The target is a WYL domain-containing protein from Paenibacillus.

Target sequence: MVANMGRYAGRTVEIVYIDRHDRITQRTVVVLGVGDGEVQAFCLRKREPRRFKLDRILAVSVPGGRRTG

Starting nanobody, numbered sequentially rather than by an antibody scheme: QVQLQESGGGLVQAGGSLRLSCAASGRTSSIALMGWFRQAPGKEREFVAAIEGAGTDTYDADSVKGRFAISRDNAKNTVYLQMNSLKPEDTAVYYCAAMASTTSGGRGYPKEYWGQGTQVTVSS

Structure prediction before any mutation:
Amino acid sequence: MVANMGRYAGRTVEIVYIDRHDRITQRTVVVLGVGDGEVQAFCLRKREPRRFKLDRILAVSVPGGRRTG
Amino acid sequence: QVQLQESGGGLVQAGGSLRLSCAASGRTSSIALMGWFRQAPGKEREFVAAIEGAGTDTYDADSVKGRFAISRDNAKNTVYLQMNSLKPEDTAVYYCAAMASTTSGGRGYPKEYWGQGTQVTVSS
């Protein structure tokens, strides 16, 4: 489980996620908020809301994150 | 290139109301989502509310649900945050944000545009 998803509020991130069919997916989304064990997000490319269960998020990264070295 | 200008912040007593405005200019047709985030001293930035750039769907944080309402005036490329029943816990710098849709097939950074922020202070 990825800790402290709230720190990404307003940031575009890539989320590696295990869906209900146990398939690993990777989505680029903007994080809105975190609550009730879920991350509220929005897919800018498809212009669709996304919700991710915290316990199914495998990894989070900032695309092109050279800044953090 | 999107420029955002917030207005409407200020000092208000608990229980009061304020309306924040965010005017967008530049390449506004690329905006997929506009909204508000806030940051109180010593806290991480948190989501408040957002509205889709093409449509009427809105999204609210649980902490403001029922008290704040986001809306858009498409003729003015302006998003509003109506803030009612304000509490001291709502004290923060409120930032307007616009999230542009990247539709190119190339690899690049997503574009997030931010205003300079407007202070909202709620006194008890």
């Amino acid at each position: 489980m990825v800790a402290n998803m709230g720190r990404y509020a307003g940031r575009t991130v890539e989320i590696v996620y295990i869906d209900r069919h146990d398939r690993i997916t990777q989505r680029t989304v903007v994080v809105l908020g975190v609550g009730d064990g879920e991350v509220q997000a929005f897919c800018l490319r498809k212009r669709e809301p996304r919700r991710f269960k915290l316990d199914r998020i495998l990894a989070v990264s900032v695309p092109g994150g050279r800044r953090t070295g | 290139q999107v420029q955002l200008q917030e207005s409407g912040g200020g000092l208000v007593q608990a229980g009061g109301s304020l309306r924040l405005s965010c005017a967008a200019s530049g390449r506004t047709s690329s905006i997929a989502l506009m909204g508000w985030f806030r940051q109180a001293p010593g806290k991480e930035r948190e989501f408040v509310a957002a509205i889709e750039g093409a449509g009427t769907d809105t999204y609210d944080a649980d902490s403001v649900k029922g008290r704040f309402a986001i809306s858009r005036d498409n003729a003015k490329n302006t998003v509003y945050l109506q803030m009612n029943s304000l509490k001291p816990e709502d004290t923060a710098v409120y930032y307007c944000a616009a999230m542009a849709s990247t539709t190119s097939g190339g690899r690049g950074y997503p574009k997030e545009y931010w205003g300079q922020g407007t202070q909202v202070t709620v006194s008890s």

All structures and effects on binding described here are computed, not measured.

## Mutant 1: L33F

With L33F, the predicted complex seems far more loosely bound. In the starting design, our first template, L33 of CDR1 rests against target F42. The mutant has no reliable pose, so we can only suspect that the larger, rigid ring fits poorly here.

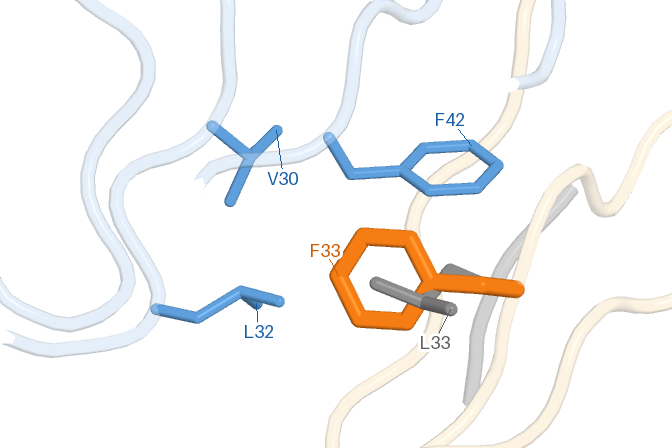
L33F near target V30, L32 and F42, with the old side chain gray, the new one orange and target residues blue. Each close-up shows one of several predicted models, with close polar atoms joined by dashes; a bond that most other predictions lack is treated as absent in the text.

## Mutant 2: E112S

The E112S mutant is predicted to bind far worse. E112, in CDR3, forms a salt bridge with target R11 and hydrogen-bonds to the backbone and side chain of target T12. The mutant's placement is uncertain, but serine has neither the charge nor the reach of glutamate.

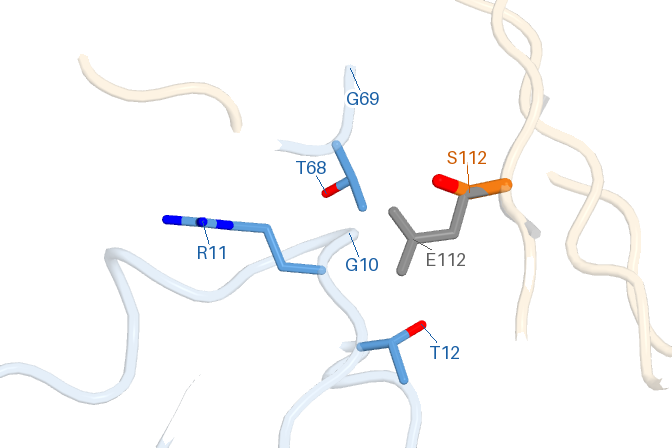
E112S beside target G10, R11 and T12.

## Mutant 3: P110F

P110F sharply weakens modelled binding relative to the template. The CDR3 proline lies against target T12. Phenylalanine may be too bulky for this spot, although no dependable pose is available to confirm it.

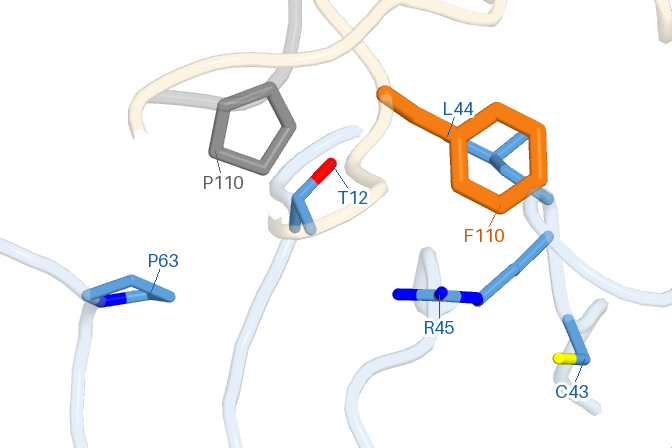
P110F laid onto the template's pose, near target T12, L44 and P63.

## Mutant 4: A32Y, L33I, S101F

With A32Y, L33I and S101F, the computed complex seems more loosely bound. In the template, CDR1 residues A32 and L33 meet target R47 and F42 respectively, while S101 of CDR3 grazes that same arginine. The mutant cannot be placed with confidence, and no single mutation can be blamed.

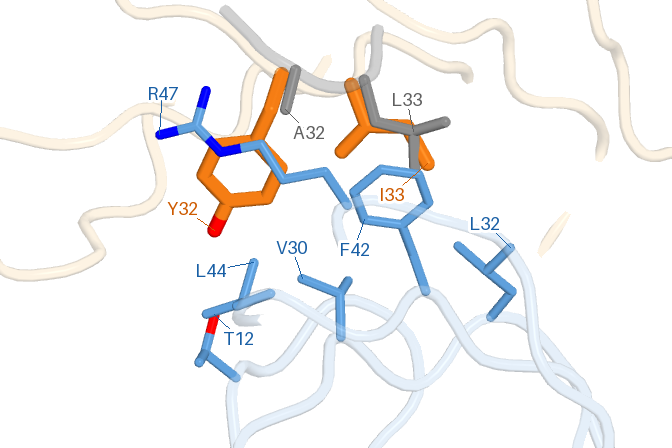
A32Y and L33I near target F42, L44 and R47.

## Mutant 5: S101T

For S101T, the prediction is better binding. Whereas serine only brushes target R47, threonine settles against target L44, plausibly because its extra methyl group suits a nonpolar neighbor. Binder Y109 loses contact with target P63 and G64, but the balance is favorable, and S101T enters the template.

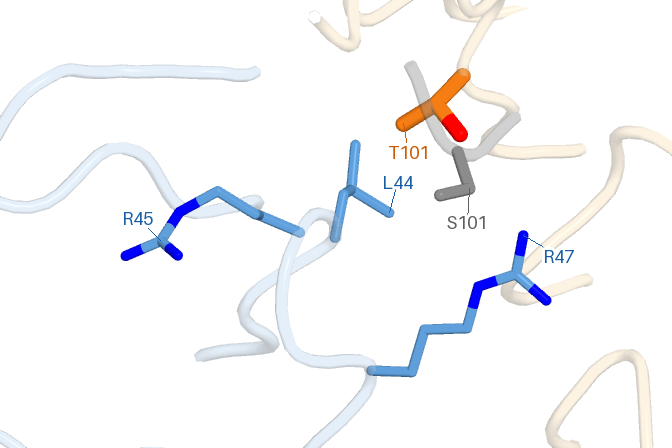
S101T beside target L44, R45 and R47.

## Mutant 6: M99F

After M99F, predicted binding holds about steady. This CDR3 methionine touches target G10, V30 and L44; phenylalanine keeps G10 and V30 but gives up L44. The salt bridge from binder E112 to target R11, which comes and goes between models, reappears. The template keeps methionine.

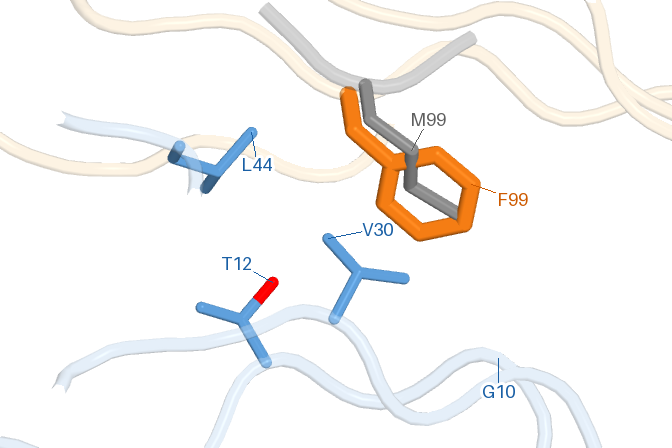
M99F among target G10, V30 and L44.

## Mutant 7: G108L

With G108L, the modelled complex seems more tightly bound. The CDR3 glycine has no lasting contact with the target, whereas leucine reaches target T28, L44 and R45, probably burying additional nonpolar surface. The backbone of binder G106 also gains a hydrogen bond to target R45, while binder F47 loses touch with target G33. G108L is carried forward.

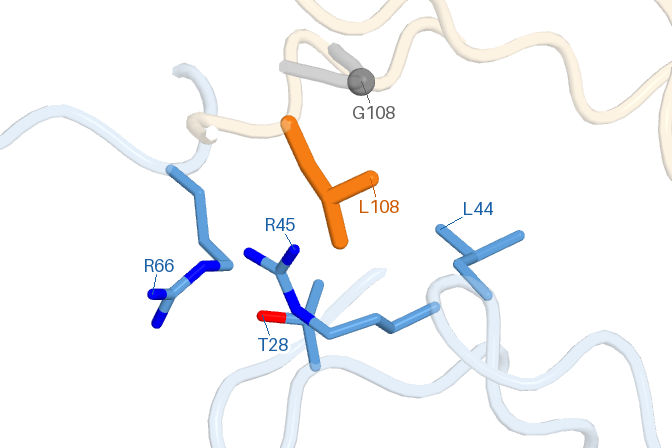
G108L with target T28, L44 and R45.

## Mutant 8: L33A, L108F, E112D

The mutant combining L33A, L108F and E112D is expected to bind far worse. Alanine trims the side chain facing target F42, phenylalanine enlarges the one facing target T28, L44 and R45, and aspartate shortens the one bonded to target T12. Any of these could matter, and the pose is too uncertain to say which.

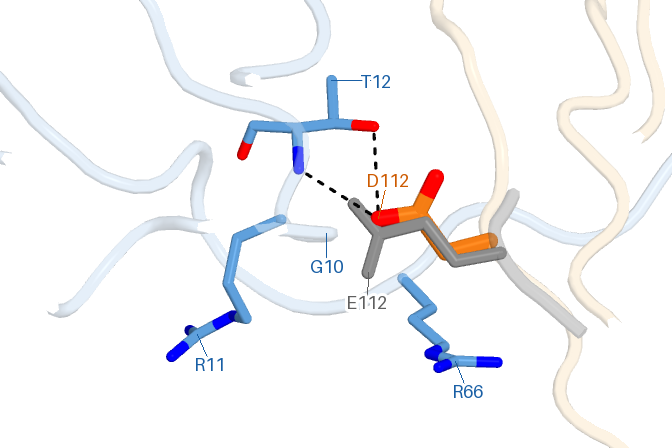
E112D near target G10, R11 and T12.

## Mutant 9: A32R, Y59M, M99F

Together, A32R, Y59M and M99F improve predicted binding over the template. In CDR2, the flexible M59 retains tyrosine's contacts with target F42 and P49 and adds target L32. Binder F99 stays on target G10 and V30, and binder R32 lies against target R47 despite their like charges. Elsewhere, binder L33 gains target V30 and T101 regains target L44, while framework E44 loses a hydrogen bond to target N4.

Broader nonpolar packing may explain the gain. M99F alone was neutral in an earlier template, and the other mutations are not isolated, so credit belongs to the set. All three join the template.

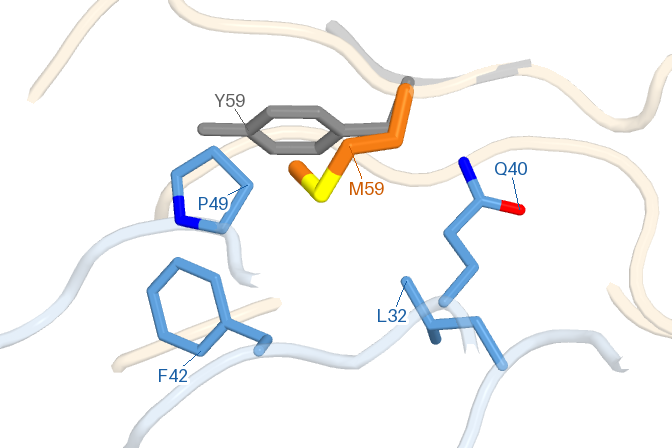
Y59M beside target L32, F42 and P49.

## Mutant 10: E52D

With E52D, the predicted complex seems about as tightly bound. The shorter CDR2 side chain still leans on target F42, and binder D57 picks up target P49 without evident benefit. The template keeps E52.

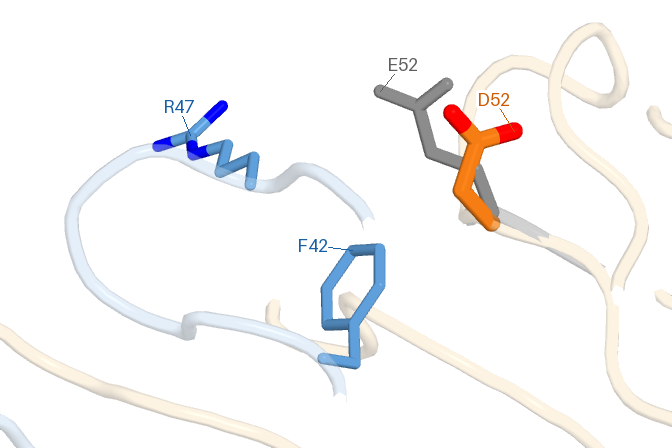
E52D near target F42 and R47.

## Mutant 11: E112Y

For E112Y, computed binding is far worse. A large neutral ring replaces the carboxylate that engages target R11 and T12. No trustworthy pose emerges, but loss of that polar network is the likely cause, as with serine.

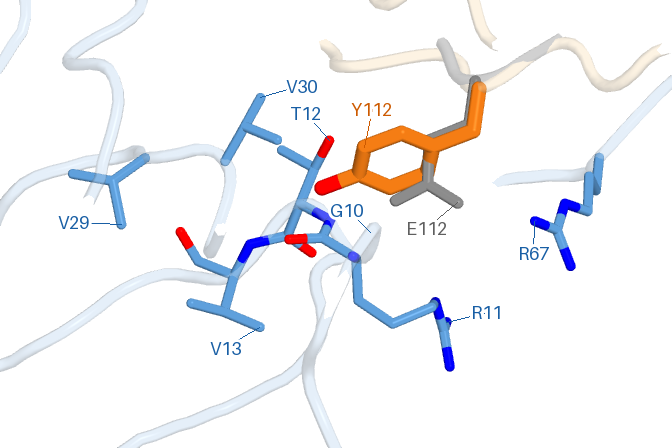
E112Y laid onto the template's pose, near target G10, R11 and T12.

## Mutant 12: E112V

E112V makes predicted binding deteriorate steeply. Valine keeps no consistent contact with the target, so the salt bridge to target R11 and the hydrogen bonds to target T12 disappear. A short nonpolar side chain apparently offers nothing in their place.

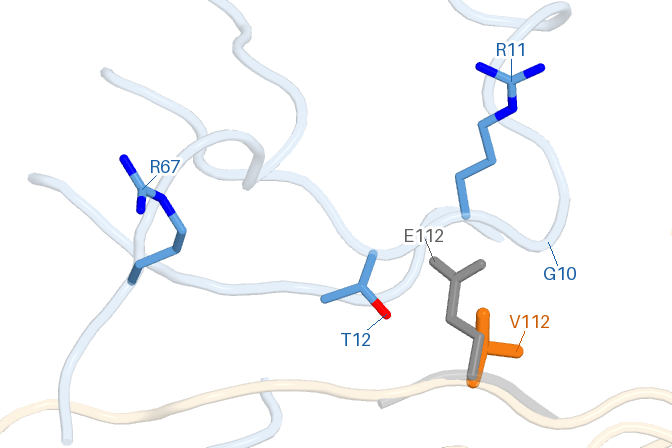
E112V beside target G10, R11 and T12.

## Mutant 13: L33F, T101Y, E112N

With L33F, T101Y and E112N, the modelled complex seems far more loosely bound. Binder F33 adds target L32 to its contacts, Y101 hydrogen-bonds to the backbone of target L44, and framework D62 gains a salt bridge to target R51. Binder N112, however, retains only a hydrogen bond to target T12 and loses target R11 entirely.

The damage at position 112 may outweigh the additions, but L33F is also strongly unfavorable alone. New contacts do not necessarily make a better design.

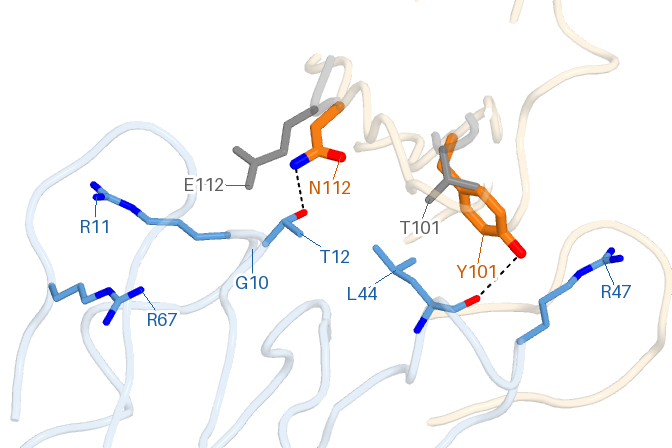
E112N and T101Y with target R11, T12, L44 and R47.

## Mutant 14: P110S

The P110S mutant is predicted to bind much like the template. Proline rests on target T12 and P63, whereas serine only skims target T12 and L44. The proline ring thus seems dispensable, which points to bulk as the trouble with P110F. The template retains proline.

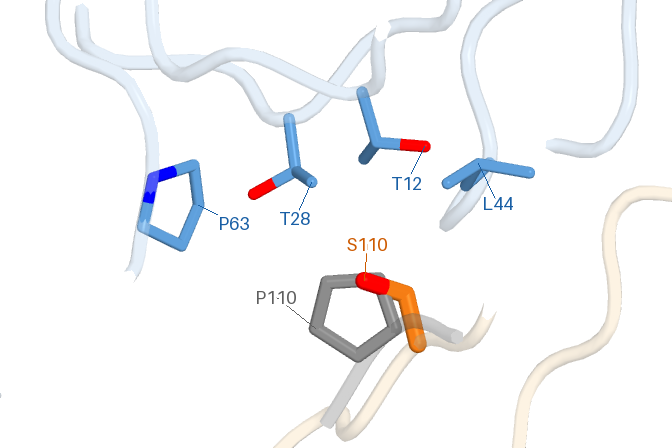
P110S near target T12, L44 and P63.

## Mutant 15: E52Q

E52Q leaves computed binding essentially level. Glutamine stays against target F42 and hydrogen-bonds to the backbone of target R47, while binder R32 bonds to the backbone of target L44. These bonds bring no clear gain, and E52 remains. Taken with E52D, this suggests that neither charge nor exact length is critical here.

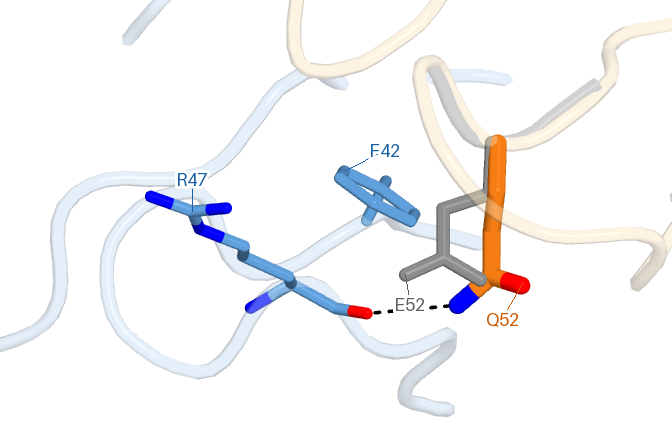
E52Q beside target F42 and R47.

## Mutant 16: M59W, F99I, R107W

With M59W, F99I and R107W, the predicted complex seems much looser. In the template, M59 lies across target L32, F42 and P49, F99 covers target G10 and V30, and R107 of CDR3 scarcely reaches target R45. Bulky tryptophans or a branched isoleucine could upset the fit, but without a credible pose the cause stays unresolved.

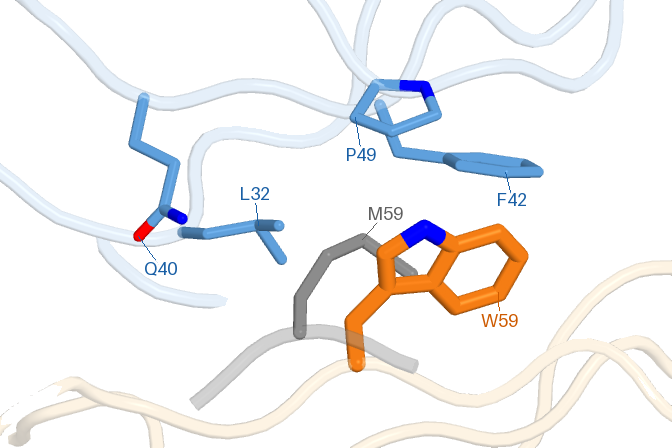
M59W among target L32, Q40, F42 and P49.

## Mutant 17: F99Y

The F99Y mutant is predicted to bind better. The ring remains on target G10 and V30, and the residue now hydrogen-bonds to the backbone of that glycine. Since tyrosine differs only by a hydroxyl, this bond is the likely source of the gain, which comes even though framework R45 approaches the like charge of target R11. F99Y enters the template.

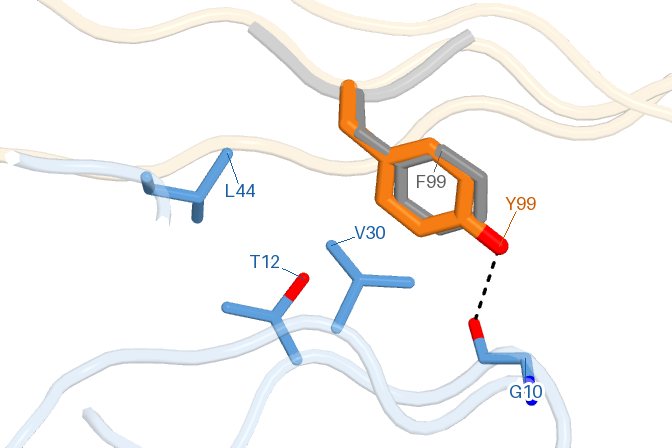
F99Y with target G10, T12 and V30.

## Mutant 18: R32L, L33M, P110I

R32L, L33M and P110I together weaken modelled binding. Binder L32 touches target L44 and R47 without arginine's like charge, M33 adds target L32, and I110 keeps target T12 while trading target P63 for L44. Framework E44 gains target R7, but binder F37 loses target L32 and binder L108 loses target R45. These mixed shifts do not clearly explain the decline, and the template is unchanged.

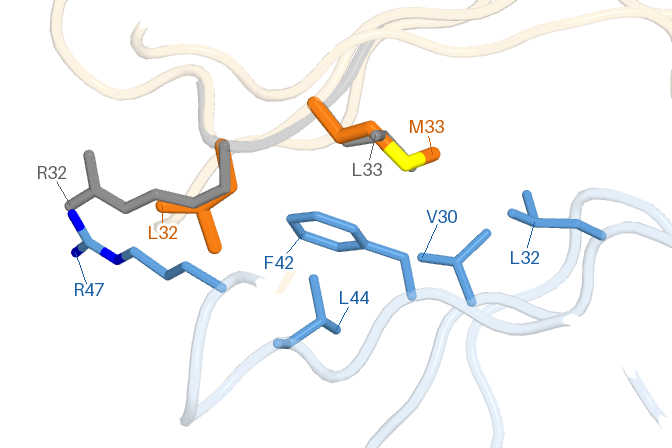
L33M and R32L near target V30, F42, L44 and R47.

## The design and its target

The best design is mutant 17, which carries A32R, Y59M, M99Y, S101T and G108L. It is predicted to bind far better than the starting nanobody, and its interface is modelled with confidence.

Final sequence: QVQLQESGGGLVQAGGSLRLSCAASGRTSSIRLMGWFRQAPGKEREFVAAIEGAGTDTMDADSVKGRFAISRDNAKNTVYLQMNSLKPEDTAVYYCAAYATTTSGGRLYPKEYWGQGTQVTVSS

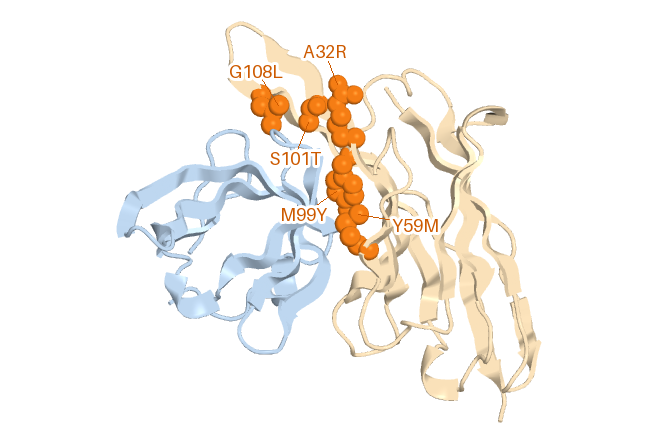
The final complex, with the target pale blue, the binder pale orange and side chains that differ from the start as orange spheres.

The predictions favor a polar anchor combined with well-fitted nonpolar packing. The anchor is glutamate at binder position 112, facing target R11 and T12. Tyrosine is preferred at 99, where it covers target G10 and V30 and bonds to the backbone. Threonine at 101 and leucine at 108 extend the packing around target L44. Leucine at 33 and methionine at 59 suit the patch around target F42, although M59, like binder R32, is supported only as part of a combination. Framework F37, F47 and W114 also line the interface, but their alternatives are untested.

Binder position 52 tolerates aspartate or glutamine, and 110 tolerates serine. The predictions argue against replacing E112 or putting phenylalanine at 33 or 110. They also suggest caution with several bulky substitutions at once.